A serine on the last helix of the target, surrounded by heavy-chain side chains, stood in the middle of the site studied here. The target was a transcription factor CBF/NF-Y/archaeal histone domain-containing protein from an unclassified Candidatus Phytoplasma (the sequence may be one domain of it), and the binder was an antibody Fv. All structures and changes in binding came from computation, not experiment.

Target sequence: MDDAIKSRFTYKIEVKTLEKEPRKDFMKFLVKNIYKNPISDDALNYLTQNVNDAIENDIMKCSNRTIETLVNDACINMCRNKHTQIEVQDLKEVCLSVLGFIPQ

Starting antibody: VH: QVQLQQPGAELVRPGASVKLSCKASGYTSTTAILNWFKQRPDQGLEWIGRIFPKNGTTHYNQKFKDKAILTVDRSSSTAYMQLSSLTSEDSAVYYCTRLEVDLDTDRLTEYWGQGTSVTVSS VL: DVVMTQTPLSLPVSLGDQASISCRSSQTSPDSKGNFPLHWYLQKPGQSPKLLIYKISNRASGVPDRFSGSGSGTDFTLKISRVEAEDLGVYFCSQITYNSITFGGGTKLEIK

Here is the predicted structure of the unmutated complex.
């Protein structure tokens, strides 16, 4: 990852909230580059679309720390559910815990 | 049918701590989240926090982050809320709730305990 | 922090009347799929609250069809088409956000 790419993600992490498209990129970056856990295509789509849309629709936009918590807890939940990758079920349960509801 | 058993009343002195229990009975293998609420006549219902019983993850209302600690004992199907440094402002009815979610249909079912009346008096 | 404002605070009715209770959120929570995490509860005298309506308009299990919820944006309404004695009590709206669950102050439905 070159320095220009790292600098953009570092800046986005320091901002309390992100707009919807940069937030999608941040979610992908967390899963693939920070936590480095396998994720199903359906689960990645759920995270970057349904969860991302719900965060945009939430009255108070989620902080980057909340998004980090979502991804981190999904990784833990994957292991507890004995999955070899993050599945949609893992994300839905984490959303219920972290957000208080399951995004549609 | 899930039932949530809470003790009816607790009388405690100012400055003490109390640990309120919430025991689930019935079928509890579905995806669920537990919430705790405080109700006073002059302040209505306030959310204290929630706990995910599968892994113990907690989220608190900022107002209660230094007042309440939520835990679960999965082996006994019992959730706990510890309230510390009690004052007269903590006199209230405290409810535990269990929100069950069907992940296939997203249907919600919510169970409420009967509440524990906490009285803080000298 | 969301503030939920309910009106009226007290709603006296005769049995068989229609009743209408309003809830206003201090913040907009648009949902691209038309759902909001806004719920209605009934607390009967001496009982714990019970979920009545979830996500604006969905009746919880066992709730009679005389109860209906509607609304959008910041304004939400619970309607009771024909009030029965078992409907008396305090009604609360609530809104769920990732950081909190916030309740309205309540509306007491009581006999004139």
């Amino acid at each position: 990852m070159d320095d220009a790419i790292k600098s953009r993600f570092t800046y986005k992490i320091e901002v309390k909230t992100l707009e919807k498209e940069p937030r999608k990129d941040f979610m992908k970056f967390l899963v693939k580059n920070i936590y480095k856990n396998p994720i199903s295509d359906d689960a990645l789509n759920y995270l970057t679309q349904n969860v991302n849309d719900a965060i945009e629709n939430d009255i108070m936009k989620c902080s980057n720390r909340t998004i980090e918590t979502l991804v981190n807890d999904a990784c833990i939940n994957m292991c507890r559910n004995k999955h070899t990758q993050i599945e949609v079920q893992d994300l839905k349960e984490v959303c219920l815990s972290v957000l208080g509801f399951i995004p549609q | 049918q899930v039932q949530l058993q809470q003790p009816g009343a607790e009388l405690v002195r100012p400055g003490a701590s109390v640990k309120l229990s919430c025991k689930a009975s019935g079928y509890t293998s579905t995806t669920a989240i537990l919430n705790w609420f405080k109700q006073r006549p002059d302040q209505g219902l306030e959310w204290i926090g929630r706990i995910f019983p599968k892994n113990g993850t907690t989220h608190y209302n900022q107002k209660f982050k230094d007042k309440a600690i939520l835990t679960v004992d999965r082996s006994s199907s019992t959730a706990y809320m510890q309230l510390s440094s009690l004052t007269s402002e903590d006199s209230a009815v405290y409810y535990c709730t269990r929100l069950e979610v069907d992940l296939d249909t997203d249907r919600l079912t919510e169970y409420w305990g009967q509440g524990t009346s906490v009285t803080v008096s000298s | 922090d969301v503030v939920m404002t309910q009106t009226p605070l007290s709603l006296p009715v005769s049995l068989g009347d229609q009743a209408s209770i309003s809830c206003r959120s201090s913040q907009t929570s648009p949902d691209s799929k038309g759902n909001f995490p806004l719920h209605w509860y009934l607390q009967k005298p001496g009982q714990s609250p019970k979920l009545l309506i979830y996500k604006i308009s969905n009746r919880a299990s066992g709730v009679p069809d005389r109860f209906s919820g509607s609304g959008s944006g910041t304004d939400f309404t619970l309607k009771i088409s024909r009030v029965e004695a078992e409907d008396l009590g305090v009604y609360f709206c609530s809104q769920i956000t990732y950081n909190s669950i916030t309740f309205g102050g309540g509306t007491k439905l009581e006999i004139k």

Numbering runs sequentially along each chain. Antibody residues are labelled heavy or light, and unlabelled residues belong to the target.

In the starting model, the heavy chain covered the helical stretch from Q89 to V98, including that serine, S97, and reached R80 and N81. The light chain met the loop around I59, and both chains touched the tail from G100 to Q104.

## Mutant 1

With heavy F52Q and heavy V101G, computed binding went down sharply. The phenylalanine had rested on E93 and S97, and the valine on L96 and I102. No reliable pose emerged, perhaps because a polar amide and a glycine could not replace that nonpolar surface.

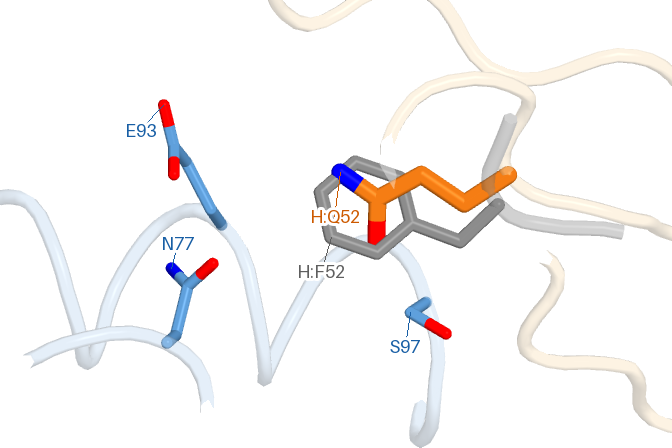
Heavy F52Q overlaid on the earlier pose near N77, E93 and S97, with the old side chain gray, the new one orange and the target's residues blue. Each close-up shows one of several predicted models, with close polar atoms joined by dashes; only those that persist from model to model count as bonds in the text.

## Mutant 2

Heavy R50Q with light Y98N underperformed badly in silico. The arginine had hydrogen-bonded to the backbone of S97 and V98, while the tyrosine had lain against C62, T66 and L99. The shorter replacements may have been unable to reach these partners, and the antibody could not be placed with confidence.

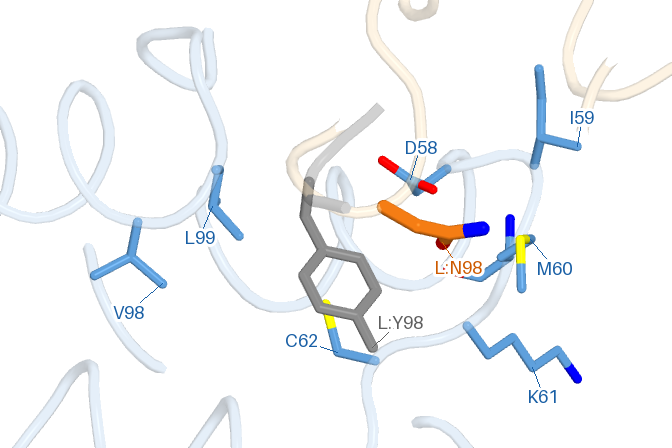
Light Y98N overlaid on the earlier pose, near D58, C62 and L99.

## Mutant 3

Light S29N and light K33T made the modelled interaction much weaker. The serine had touched I59 and the lysine Q104. No dependable pose remained, a loss that these modest contacts did not readily explain.

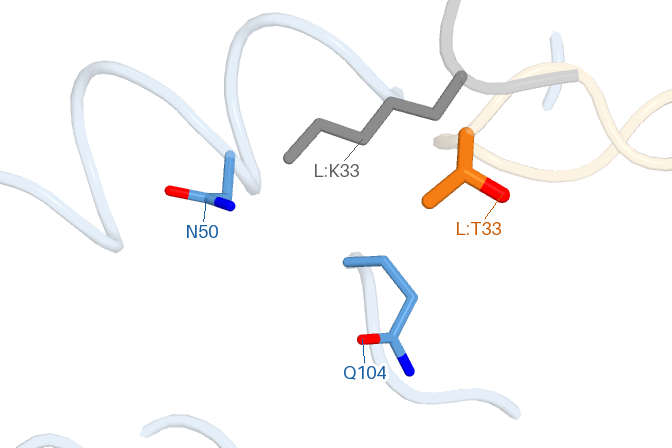
Light K33T with N50 and Q104.

## Mutant 4

Combining heavy R50M and heavy N55V sent computed binding far down, leaving the pose uncertain. Methionine is long, but it cannot donate the hydrogen bonds that arginine had made to the S97 and V98 backbone. The asparagine's contact with R80 may also have mattered.

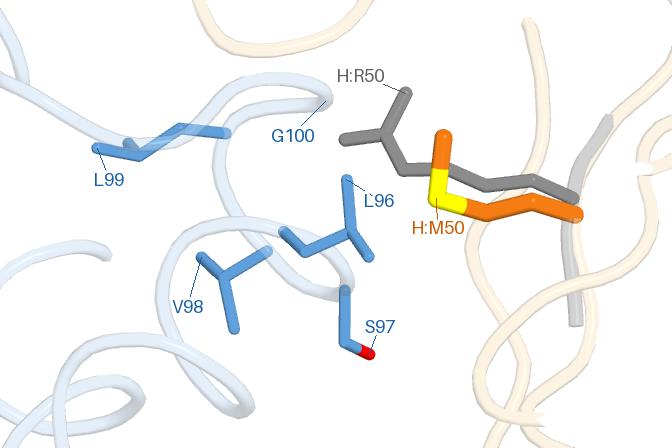
Heavy R50M overlaid on the earlier pose, near S97 and V98.

## Mutant 5

Heavy I33L with light P37Q outperformed the starting antibody in silico and became the best design so far. The leucine kept the contact with L96 and exchanged S97 for G100. The glutamine lay against F101, whereas the proline had no lasting partner. Better coverage of the tail may have outweighed lost packing on E93 and Q89.

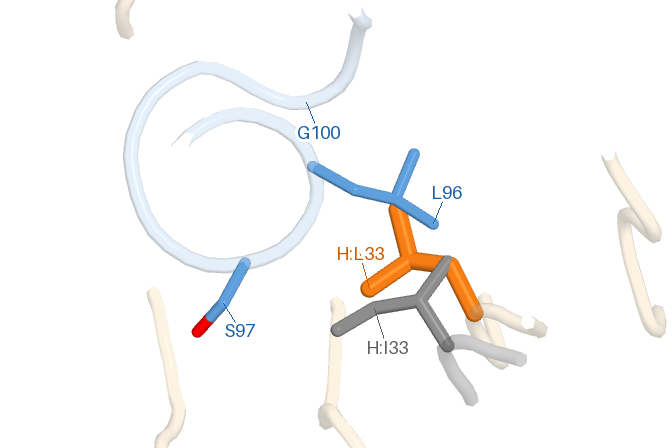
Heavy I33L with L96, S97 and G100.

## Mutant 6

The modelled interaction got stronger with light T97Y and light Y98H, and both were carried forward. The new tyrosine hydrogen-bonded to D58, where threonine had touched I59. The histidine gave up C62, T66 and L99 to sit against M60 and K61, and also hydrogen-bonded to D58. Such donors plausibly suited this exposed aspartate. Elsewhere, packing on E93 and Q89 returned.

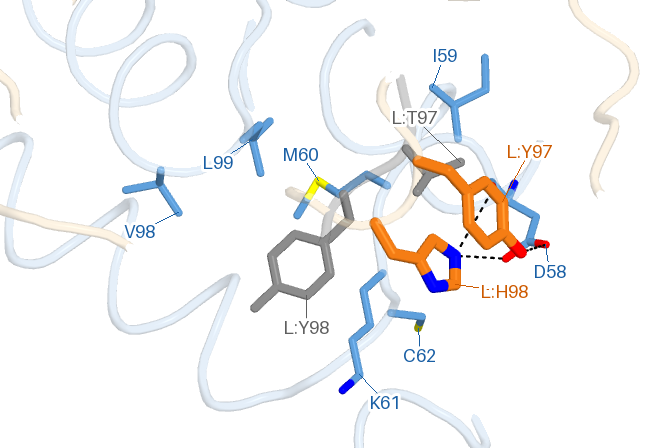
Light T97Y and light Y98H with the loop from D58 to C62.

## Mutant 7

Heavy L33F and heavy K54R fell far below the best design so far in silico, with no trustworthy pose. Phenylalanine may have crowded the leucine's place, by now against L96 and S97. Arginine kept the positive charge, but its broader tip might not reproduce the lysine's salt bridge with E93 and hydrogen bond to N81.

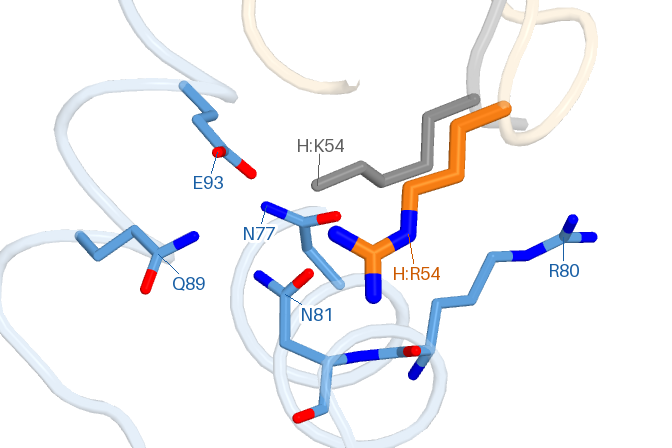
Heavy K54R overlaid on the earlier pose, near R80, N81 and E93.

## Mutant 8

With heavy N55L and heavy D106L, computed binding went up, giving a new best design so far. Heavy L55 added N77 to the existing contact with R80. Heavy L106 traded a hydrogen bond to Q104 for packing against I102 and Q104. Leucine probably suited the nonpolar portions of these side chains, though neither mutation was tested alone. Light Y97 meanwhile lost its hold on D58.

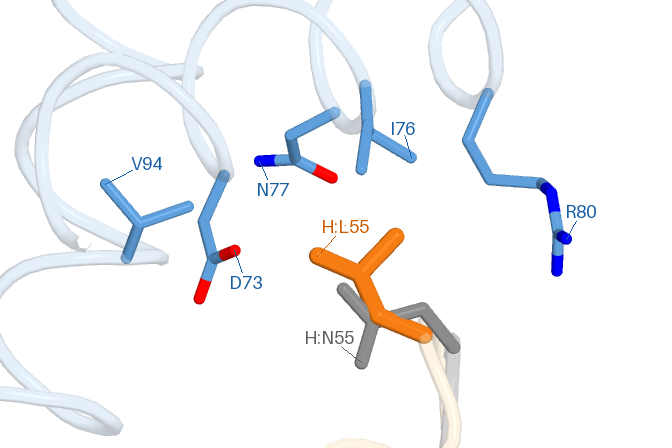
Heavy N55L with I76, N77 and R80.

## Mutant 9

Heavy T57V with light N99L left the modelled interaction far weaker and the pose unresolved. Valine resembles threonine in shape but lacks the hydroxyl for its hydrogen bond to S97, one possible cause. The asparagine had sat against V98 and L99, so those nonpolar neighbours did not explain why leucine might fit less well.

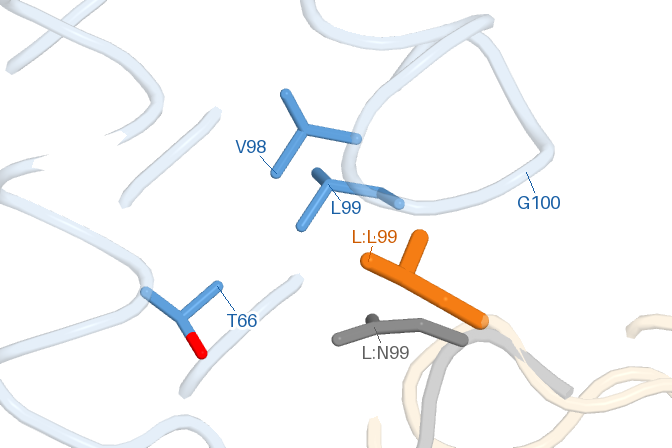
Light N99L overlaid on the earlier pose, near V98 and L99.

## Mutant 10

Heavy L55Y and light Y97W underperformed in silico. The tyrosine preserved the leucine's packing and added hydrogen bonds to N77 and N81, while the tryptophan only grazed D58, much like its predecessor. However, heavy T31 left E93 and heavy L33 left S97, suggesting that the local gain disturbed the central fit.

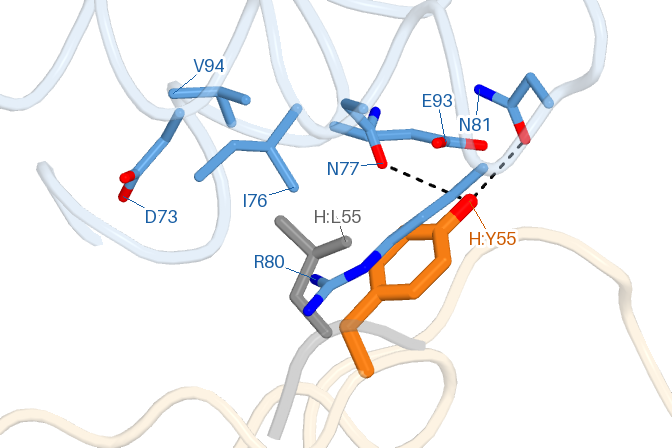
Heavy L55Y with N77, R80 and N81.

## Mutant 11

Computed binding dropped steeply with heavy T31P and heavy T57R. Proline still touched E93 but lost the threonine's hydrogen bond. The arginine kept a hydrogen bond to S97 and formed a salt bridge with D73, yet neighbouring heavy R50 let go of the S97 and V98 backbone. The new ion pair apparently could not make up for these losses.

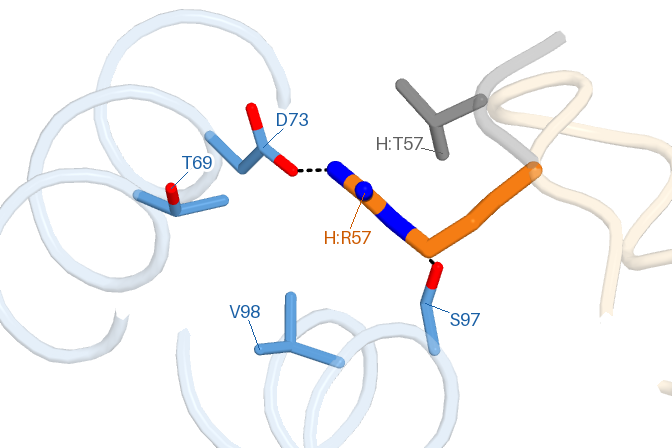
Heavy T57R with D73, S97 and V98.

## Mutant 12

After heavy L33S and heavy L99M, the modelled interaction was much weaker. The first leucine had covered L96 and S97, and the second had only brushed L96. Neither replacement held a contact, and the pose moved. Serine was probably too small and polar to fill the space beside L96.

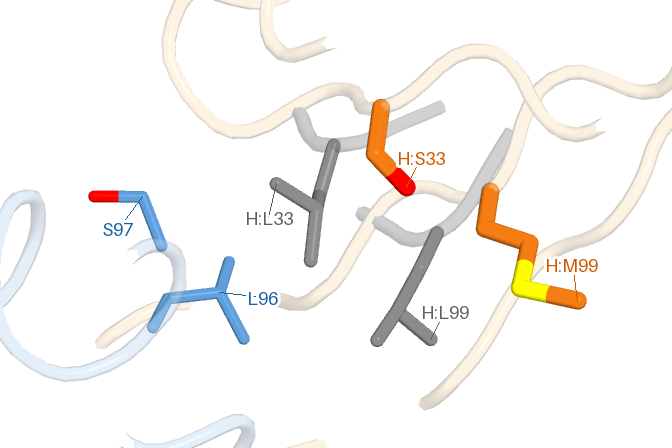
Heavy L33S and heavy L99M with L96 and S97.

## Mutant 13

Heavy F52L with heavy L55R underperformed by a wide margin in silico. The antibody shifted, and the two positions lost their contacts with E93, S97, N77 and R80. Leucine lacks the flat face that phenylalanine had laid on the helix, and the new arginine may have been repelled by R80.

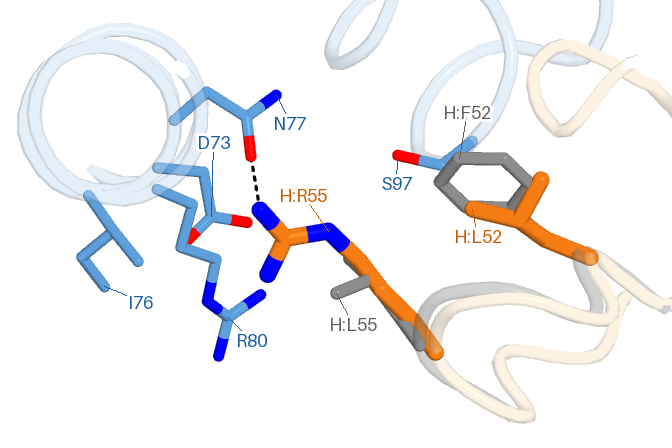
Heavy F52L and heavy L55R near N77, R80 and S97, with the old antibody overlaid on the new pose.

## Mutant 14

Heavy T31V and heavy R50S brought computed binding down heavily. The antibody settled differently, with the valine on M78 instead of E93 and the serine making no lasting contact. Losing hydrogen bonds to both E93 and the backbone of S97 and V98 probably left it poorly anchored.

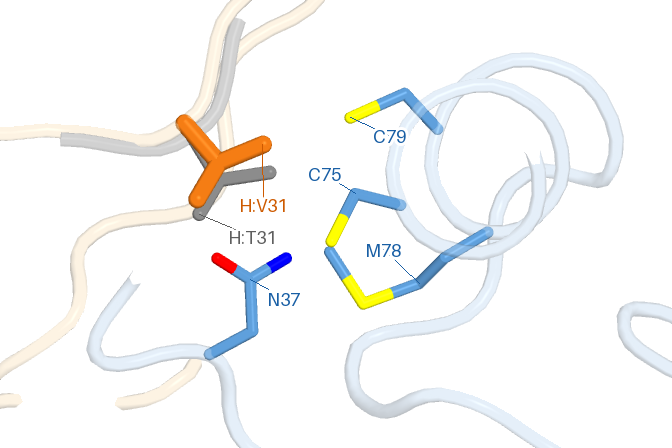
Heavy T31V near C75, M78 and C79, with the old antibody overlaid on the new pose.

## Mutant 15

The modelled interaction got weaker with heavy L55F and light Y97F. Heavy F55 reached beyond N77 and R80 to V94 and S97, and light F97 lay more firmly on D58. As in mutant 10, heavy T31 parted from E93 and heavy L33 from S97. An aromatic ring at heavy position 55 may have displaced them, although light position 97 changed both times too.

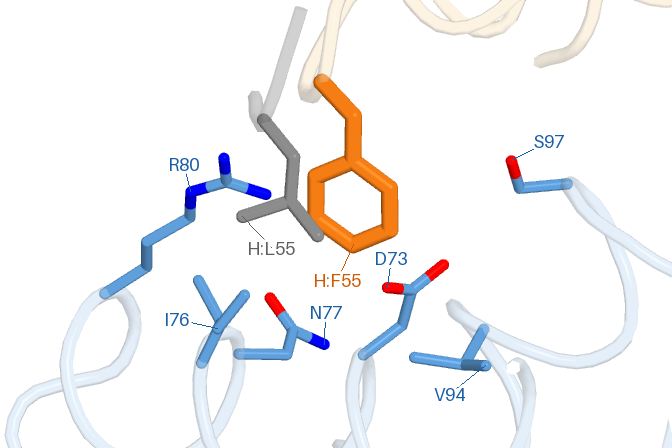
Heavy L55F with N77, R80, V94 and S97.

## Mutant 16

Heavy L55V with heavy V101I greatly underperformed in silico. The valine touched D73, I76 and N77 but no longer R80, while the isoleucine kept L96 and I102. Heavy R50 lost its hydrogen bond to V98, and light K33 lost a salt bridge that had formed with D53. Small changes in shape seemingly spread across the interface.

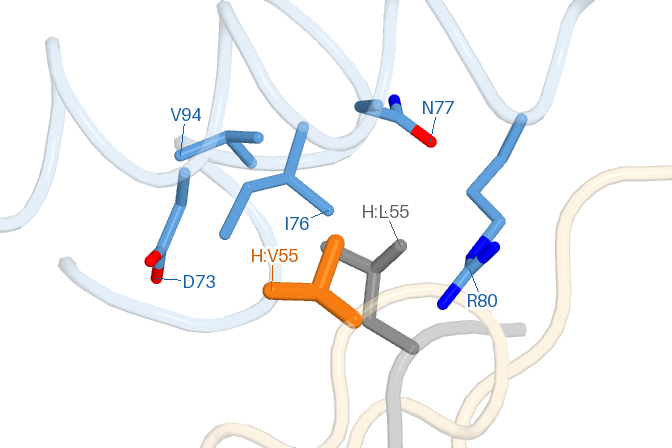
Heavy L55V with D73, I76, N77 and R80.

## Mutant 17

With heavy V101W and light K33H, computed binding went down a long way, and no convincing pose was found. Tryptophan was probably too large for the valine's place against L96 and I102. Histidine, shorter than lysine and mostly neutral, was unlikely to maintain the salt bridge with D53.

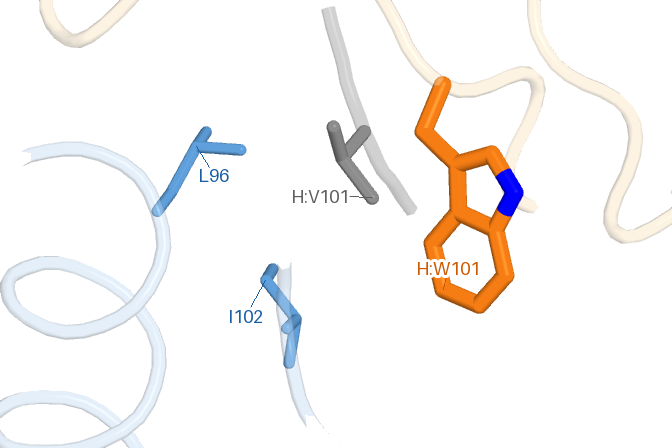
Heavy V101W overlaid on the earlier pose, near L96 and I102.

## What the target wants

The best design overall was mutant 8, which carried heavy I33L, N55L and D106L with light P37Q, T97Y and Y98H. Its predicted binding was far stronger than that of the starting antibody, and its interface was modelled with confidence.

Final antibody: VH: QVQLQQPGAELVRPGASVKLSCKASGYTSTTALLNWFKQRPDQGLEWIGRIFPKLGTTHYNQKFKDKAILTVDRSSSTAYMQLSSLTSEDSAVYYCTRLEVDLDTLRLTEYWGQGTSVTVSS VL: DVVMTQTPLSLPVSLGDQASISCRSSQTSPDSKGNFQLHWYLQKPGQSPKLLIYKISNRASGVPDRFSGSGSGTDFTLKISRVEAEDLGVYFCSQIYHNSITFGGGTKLEIK

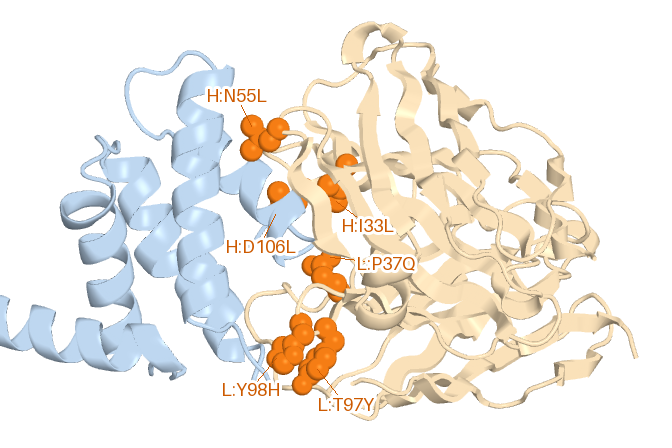
The final complex, with the target pale blue, the antibody pale orange and side chains that differ from the start as orange spheres.

Because mutations always came in pairs, each position's preference remained an inference. On the central helix, the predictions favored hydrogen-bond donors: heavy R50 for the backbone of S97 and V98, heavy T57 for S97, and heavy T31 with positively charged heavy K54 for E93. Around these, they favored closely fitted nonpolar side chains: heavy F52 over E93 and S97, heavy L33 and V101 at L96, heavy L55 against N77 and R80, and heavy L106 beside I102. In the light chain, they favored polar H98 along M60 and K61, Q37 against F101, and a positive charge at K33 facing D53.

The predictions argued against removing those donors, making heavy positions 33 or 101 larger or smaller, and putting a ring, a valine or a positive charge at heavy position 55. They also discouraged adding contacts at the edge of the site at the expense of the grip on E93 and S97.